# Mutating a minibinder against a DUF1993 protein

The target is a DUF1993 domain-containing protein from Pseudomonadaceae.

Target sequence: MALTMHQSSVFYFTRLLNNLSNILAKAQAHADEAGTDPKDLLEARLAEDMFNLSQQIQMACLHPILFVAGITGKPAELQKDEDRSFAELRSRISETISVLESIRPEDLNGSEDREIVLATPRADLPFTGQGSLQIFSLPNFFFHVVTAYDILRHRGVPLGKMDFLGGLK

Starting binder: GVFEFLKEASEKGILEVTKEEYEEMIEELKKELGDGDEGIFIQKSPEFVEEPDPDYVYIQVIVVPPRDPKNPDPNNSPFEVLIKVKK

Co-folded model of the target and the binder:
Amino acid sequence: MALTMHQSSVFYFTRLLNNLSNILAKAQAHADEAGTDPKDLLEARLAEDMFNLSQQIQMACLHPILFVAGITGKPAELQKDEDRSFAELRSRISETISVLESIRPEDLNGSEDREIVLATPRADLPFTGQGSLQIFSLPNFFFHVVTAYDILRHRGVPLGKMDFLGGLK
Amino acid sequence: GVFEFLKEASEKGILEVTKEEYEEMIEELKKELGDGDEGIFIQKSPEFVEEPDPDYVYIQVIVVPPRDPKNPDPNNSPFEVLIKVKK
């Protein structure tokens, strides 16, 4: 039996976003216990030219939203980049999950062949719906979720691989 | 520039332009945004345009400007504009 577009996208986005929210809860608890300013974690980055934690969360939420808008043709539920706390970042994740949960499997019927275009200064890059998921949306999403995990782990938040995976049941 | 024009237009409903104006705006927007990890997402004939006029092509444009890691700016957030162009 072949996987559907919904099983291959909404399920994975939703699962990892729930895990990411729990990771942020641990990060907040860690900062509270240590008596440190949460901004030390929120503004942390792995390199000077890489996004900080807050920006990684914003990008991890943006890519599922872009995917849903592109694949369904529905108005995008775009979010403003105004997050200043772990609570606001977790609210952003919750809103993103709500968008994902509004998408029924039948809403994605035939979407694997739908044309989506990423316009760049050098070329218009056409994708099929399946191609956009496999080449653009999923890799970007995983990159930012993992980078957020790695920033926090590097800063001493007590995270393990199972926090990222979320349990195997 | 074109970025600010489209951002304002995104708050006002469907933007009607000629085909030449559309093409020029997109080319200028690409120049203003430059080479980044983000970009412009275009889907032609969005399914959810209510009562579409058959004389027009409807285009969903989502603008994702490059983020500056060192200088976050909420005013540089992504936005969406719906455009219609006469066939």

All structures and outcomes here are computed predictions, plausible but not verified by measurement.

## Candidate 1

Could Gln43→Arg/Phe48→Asp cost the binder some of its grip?

No, the predicted grip stays about the same, so the starting binder remains the working design. Arg43 gains a hydrogen bond to the backbone of target Gly70 but sits near the positive target Arg114, which may offset the gain. Loop residue 48 shifts from target Gly73 and Lys74 to Lys74 and Pro75.

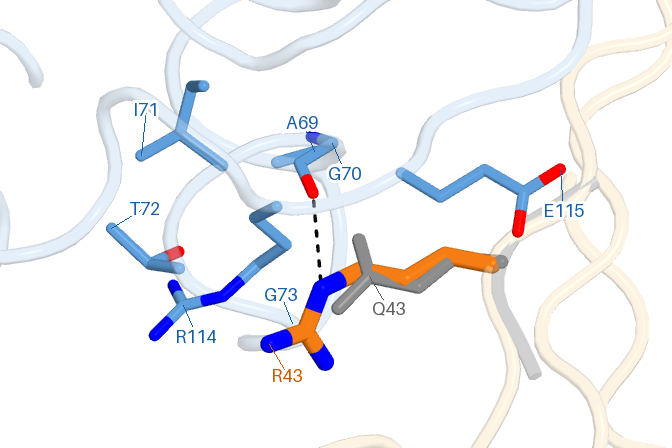
Gln43→Arg near target Gly70 and Arg114, with the old side chain gray, the new one orange and target residues blue. The close-ups each come from a single predicted structure, whose polar contacts are dashed; the text follows the consensus of the predictions, so the two can differ.

## Candidate 2

Which binds more tightly, Phe41→Leu/Phe48→Met or the working design?

The variant is predicted to, and it becomes the working design. In the binder's first strand, Phe41 lay against target Leu66, Leu118 and Phe136, whereas Leu41 forms a backbone hydrogen bond with target Ala119. Met48 has no lasting contact. A smaller residue at 41 may help the strand settle, but neither mutation is tested alone.

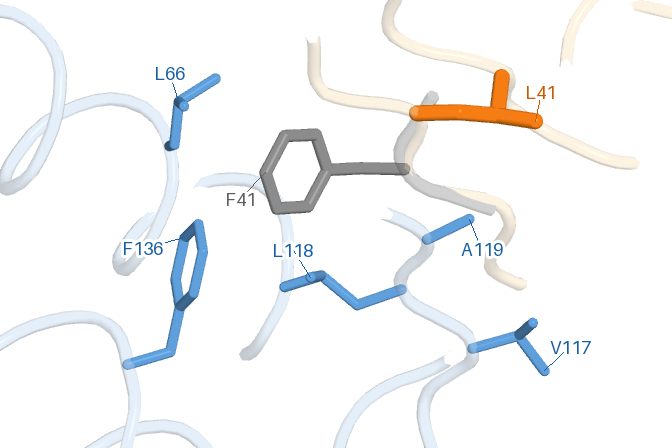
Phe41→Leu near target Leu66, Leu118, Ala119 and Phe136.

## Candidate 3

Does Pro46→Tyr/Asp68→Glu/Pro69→Asn help or harm binding?

It harms predicted binding and is dropped. Asn69 loses the proline's packing against target Asp49 and Phe51, while Glu68 takes over a backbone hydrogen bond to target Gln55. Residue 46 only grazes the target either way. Losing the rigid, nonpolar proline from this loop is a plausible cause.

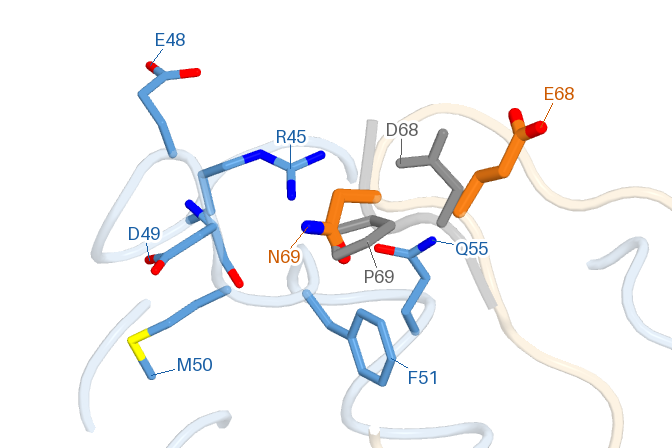
Pro69→Asn and Asp68→Glu near target Asp49, Phe51 and Gln55.

## Candidate 4

How does Gln60→Arg alter the interaction?

The modelled interaction weakens, so glutamine stays. From the second strand, Gln60 hydrogen-bonds to the backbone of target Lys74, while Arg60 only brushes that loop in this design. The missing bond may explain the decline, along with binder Leu41 losing its hold on target Ala119.

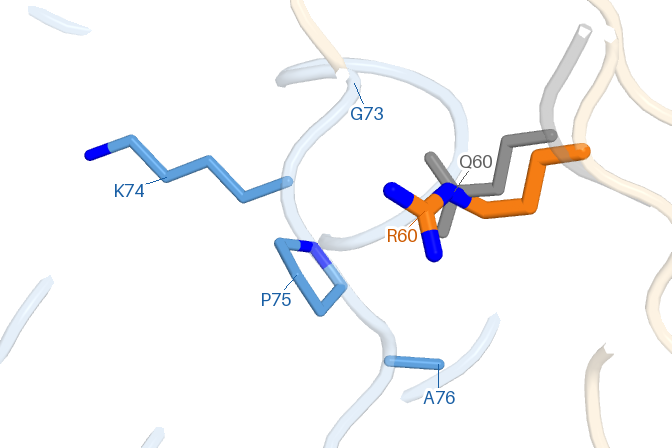
Gln60→Arg beside target Gly73 through Ala76.

## Candidate 5

Does binding survive Gly36→Asn/Leu41→Tyr/Phe79→Tyr intact?

No, it is predicted to weaken, and the mutations are discarded. Tyr41 rests on target Leu66 instead of Ala119, and the strand's backbone bonding moves to binder Ile40 and Ile42. Residues 36 and 79 hardly reach the target. An aromatic ring may fit poorly at 41, though the other mutations could contribute.

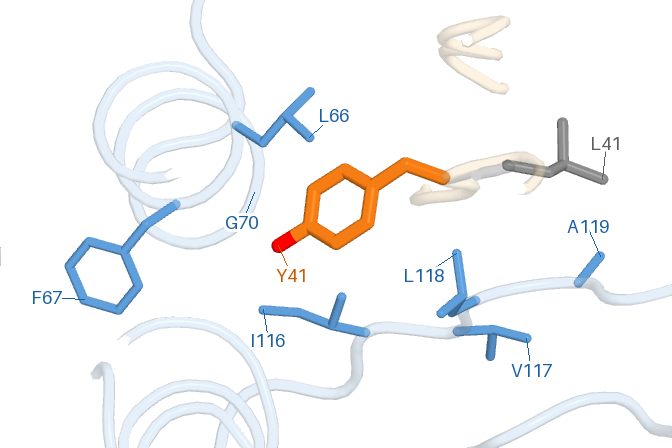
Leu41→Tyr near target Leu66, Val117 and Ala119.

## Candidate 6

Could Leu33→Trp/Glu38→Phe/Arg67→Lys loosen the binder's hold?

No, the computed hold is much the same, and the working design stands. The pose shifts: Trp33 loses the leucine's contacts, while Phe38 leaves target Phe51 for Thr120 and Pro121. Lys67 keeps the salt bridge to target Asp81 and adds a hydrogen bond to target Gln58. Gains and losses seem to balance.

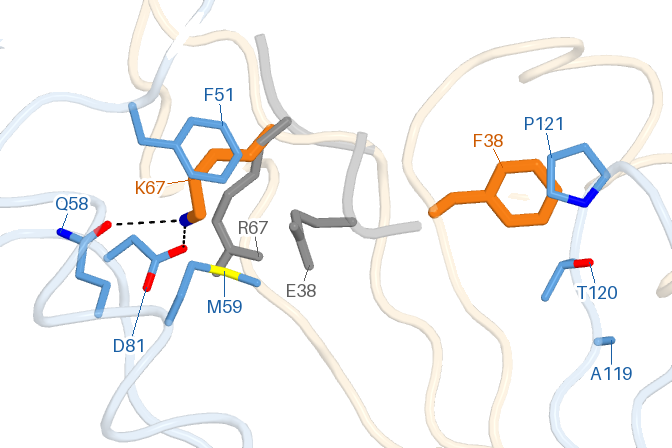
Arg67→Lys and Glu38→Phe with target Gln58, Asp81, Thr120 and Pro121.

## Candidate 7

Between Glu38→Ile and the working design, which binds more tightly?

The variant does in the prediction, and it is carried forward. Glu38 touched target Phe51, but Ile38 reaches from its loop to target Met59, His63, Leu66 and Phe136. This largely nonpolar helical surface probably suits a branched hydrocarbon, whereas burying a glutamate there would mean stripping water from a charge.

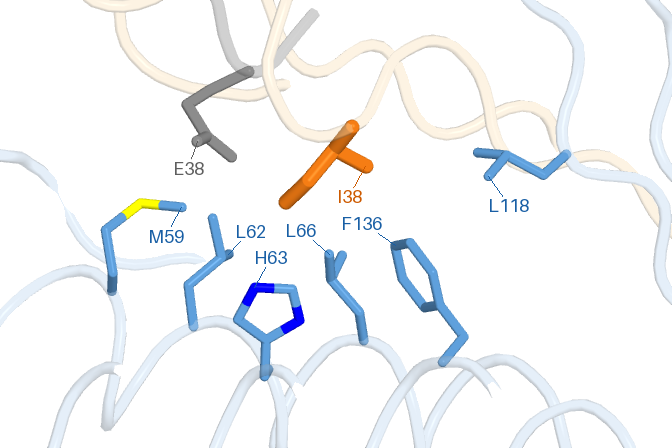
Glu38→Ile near target Met59, His63, Leu66 and Phe136, with the old binder laid onto the new pose.

## Candidate 8

Is Asp37→Asn/Ser45→Phe a help or a harm?

It does great harm to predicted binding and is not kept. Asp37 touched target Phe51, and Ser45 hydrogen-bonded to the backbone of target Gly73. Neither replacement holds a steady contact. Phenylalanine lacks serine's hydroxyl, which may matter, but the two loop mutations cannot be separated.

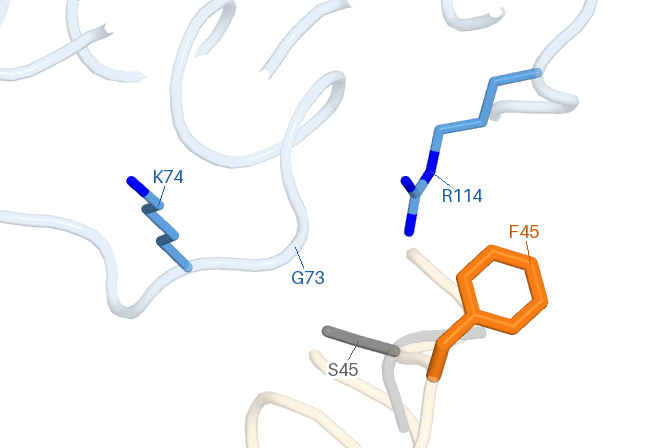
Ser45→Phe near target Gly73, Lys74 and Arg114.

## Candidate 9

What does Gln60→Arg do to the interaction now that the binder carries Ile38?

It leaves the modelled interaction essentially unaltered and is not adopted. Arg60 now hydrogen-bonds to the backbone of target Ala69 as well as Lys74. Binder Gln43 loses its own bond to Ala69, so one donor may simply replace another.

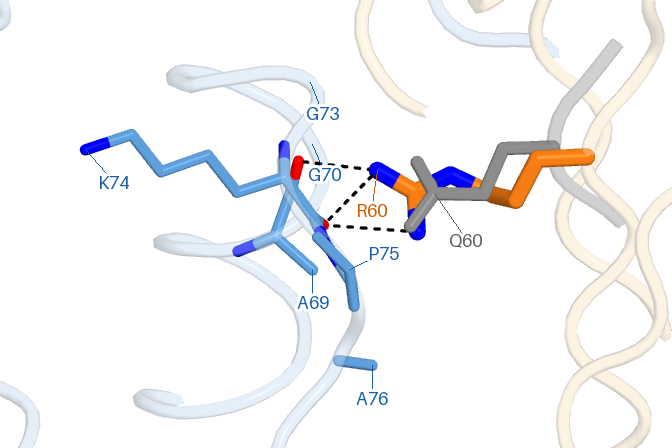
Gln60→Arg near target Ala69 and Lys74.

## Candidate 10

Does binding come through Glu47→Lys/Pro69→Val/Phe79→Leu intact?

Yes, predicted binding is about level, and the working design is unchanged. Lys47 turns a salt bridge with target Arg114 into a like-charge encounter, perhaps offset by a new backbone hydrogen bond with target Gly73. The nonpolar Val69 preserves packing on target Asp49 and Phe51, and Leu79 stays peripheral.

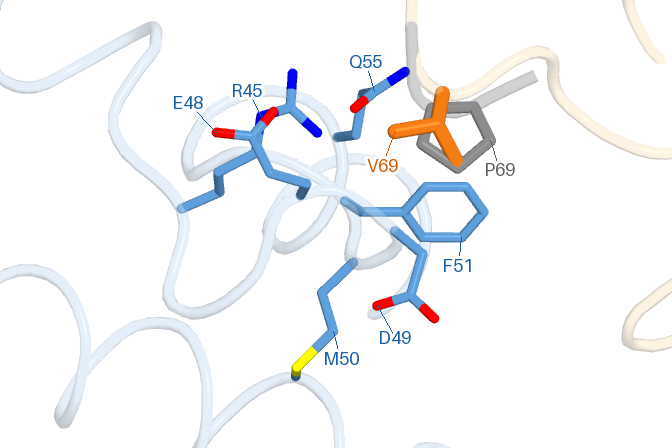
Pro69→Val near target Arg45, Asp49, Phe51 and Gln55.

## Candidate 11

Might Asp35→Asn/Ile38→Phe/Gln60→Met cost the binder some grip?

Yes, the predicted grip loosens sharply, and the set is rejected. Neutral Asn35 loses the salt bridge to target Arg122, and Met60 cannot supply the hydrogen bond to target Lys74. Phe38 leaves the nonpolar patch for target Pro121, where it also lay in candidate 6, suggesting that the ring fits the patch poorly. All three losses may count.

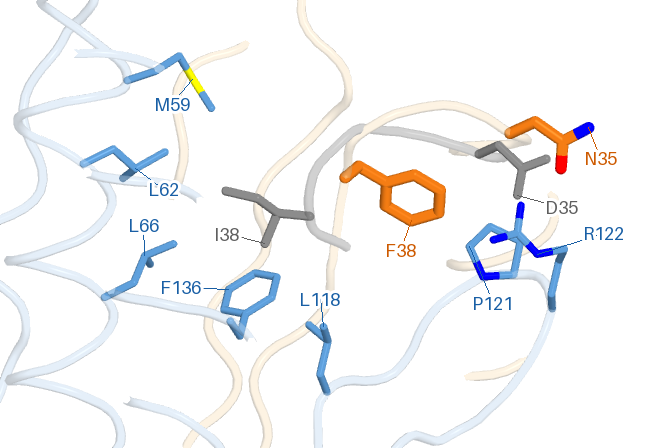
Ile38→Phe and Asp35→Asn with target Met59, Leu66, Pro121 and Arg122.

## Candidate 12

Which holds the target more tightly, Ile40→Ala or the working design?

The working design is predicted to, so Ile40 stays. Both residues make the same backbone hydrogen bond with target Ala119, and the contacts do not explain the difference. Isoleucine favors a strand conformation more than alanine does, so it may steady the binder's first strand.

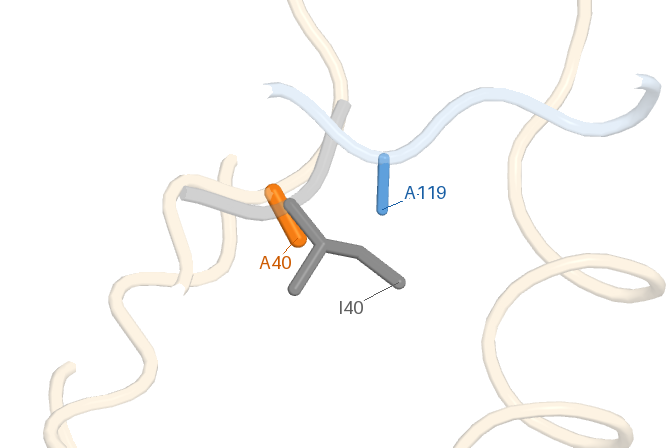
Ile40→Ala beside target Ala119.

## Candidate 13

Does Glu24→Lys/Gln60→Arg help binding or hurt it?

Neither, according to the prediction, and the pair is set aside. Residue 24, in the second helix, makes no stable target contact with either charge. Arg60 repeats the exchange in candidate 9, gaining a bond to target Ala69 as binder Gln43 loses one.

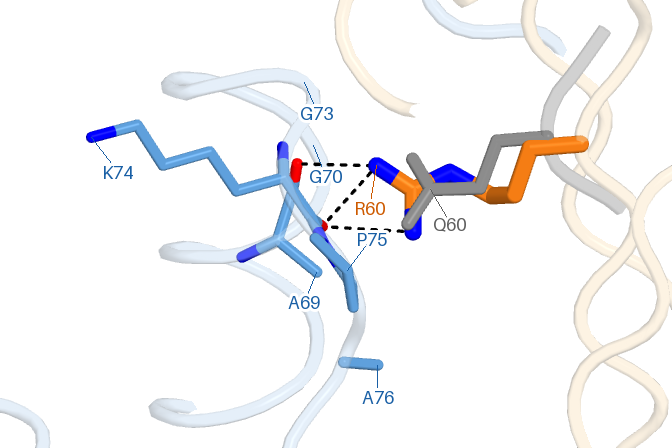
Gln60→Arg with target Ala69, Gly70 and Lys74.

## Candidate 14

How does Ile42→Tyr/Lys70→Arg/Ser77→His change the interaction?

The computed interaction is greatly diminished, and none of the three is kept. Tyr42 retains the backbone pairing with target Val117 and adds a hydrogen bond to target Asp124, while Arg70 still touches target Glu48. However, His77 loses serine's bond to the backbone of target Asp81, and binder Asp35 loses its salt bridge to target Arg122. These losses may outweigh the gain, though no single mutation can be blamed.

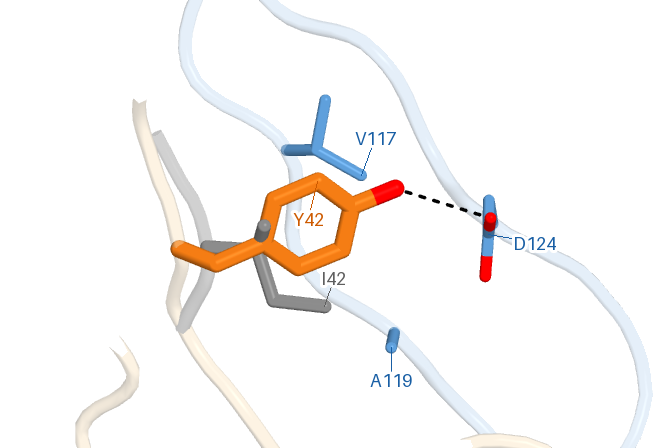
Ile42→Tyr near target Val117, Ala119 and Asp124.

## Candidate 15

Does binding survive Gln60→Arg/Arg67→Thr/Pro78→Lys?

Yes, it is predicted to improve, and this becomes the working design. Thr67 stays against target Phe51 but gives up target Met59 and the salt bridge to Asp81. Lys78 takes over that bridge, bonds to the backbone of target Gln79 and still lies along target Leu62 and Leu78. Lysine's hydrocarbon stem and charged tip seem suited to this mixed surface.

Arg60 again bonds to target Ala69 and Lys74. Since it made little difference alone in candidate 9, the gain probably requires one or both loop mutations.

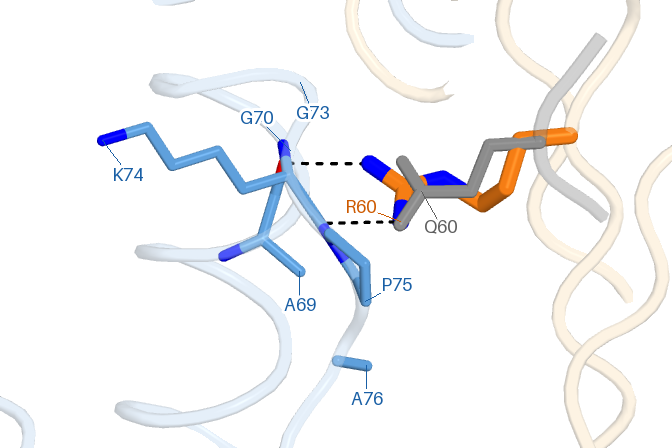
Gln60→Arg beside target Ala69, Lys74 and Ala76.

## Candidate 16

Could Phe79→Asp weaken the binder's grip?

Yes, the predicted grip is far weaker, and Phe79 stays. The variant cannot be placed reliably on the target, and Phe79 only skimmed target Leu78, so contacts offer no explanation. A charge here may disturb the binder's third strand, whereas nonpolar leucine was tolerated in candidate 10.

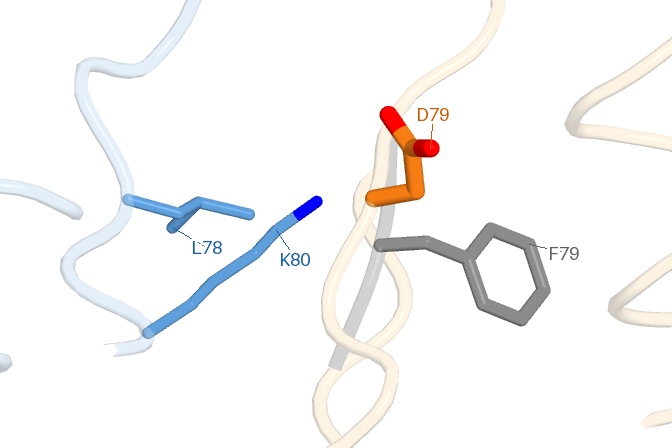
Phe79→Asp near target Leu78 and Lys80.

## What does this target want from a binder?

The best design is candidate 15, predicted to bind far better than the start. It carries Glu38→Ile/Phe41→Leu/Phe48→Met/Gln60→Arg/Arg67→Thr/Pro78→Lys.

Final binder: GVFEFLKEASEKGILEVTKEEYEEMIEELKKELGDGDIGILIQKSPEMVEEPDPDYVYIRVIVVPPTDPKNPDPNNSKFEVLIKVKK

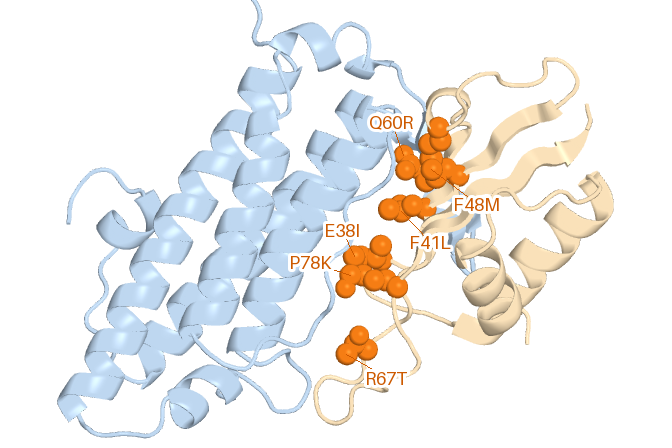
The final complex, with the target pale blue, the binder pale orange and side chains that differ from the start as orange spheres.

The predictions favor isoleucine at binder position 38, set against target Met59, Leu62, His63, Leu66 and Phe136. This is the only gain traced to a single mutation. They also favor an aliphatic first strand, with Ile40 and Ile42 pairing with the backbone of target Ala119 and Val117, and Leu41 ending up against target Leu66 and Leu118.

Around this core, the evidence comes mostly from combined mutations. The favored design has an acid at 35 for target Arg122, a small hydrogen-bond donor at 45 for target Gly73, a compact nonpolar residue at 69 for target Phe51, and lysine at 78 for target Asp81. Position 60 donates a hydrogen bond to the backbone of target Lys74, with arginine's value depending on the rest of the binder.

The predictions argue against alanine at 40 and aspartate at 79, even though neither original side chain made much direct contact when replaced. More tentatively, they disfavor aromatic rings at 38, 41, 42 and 45.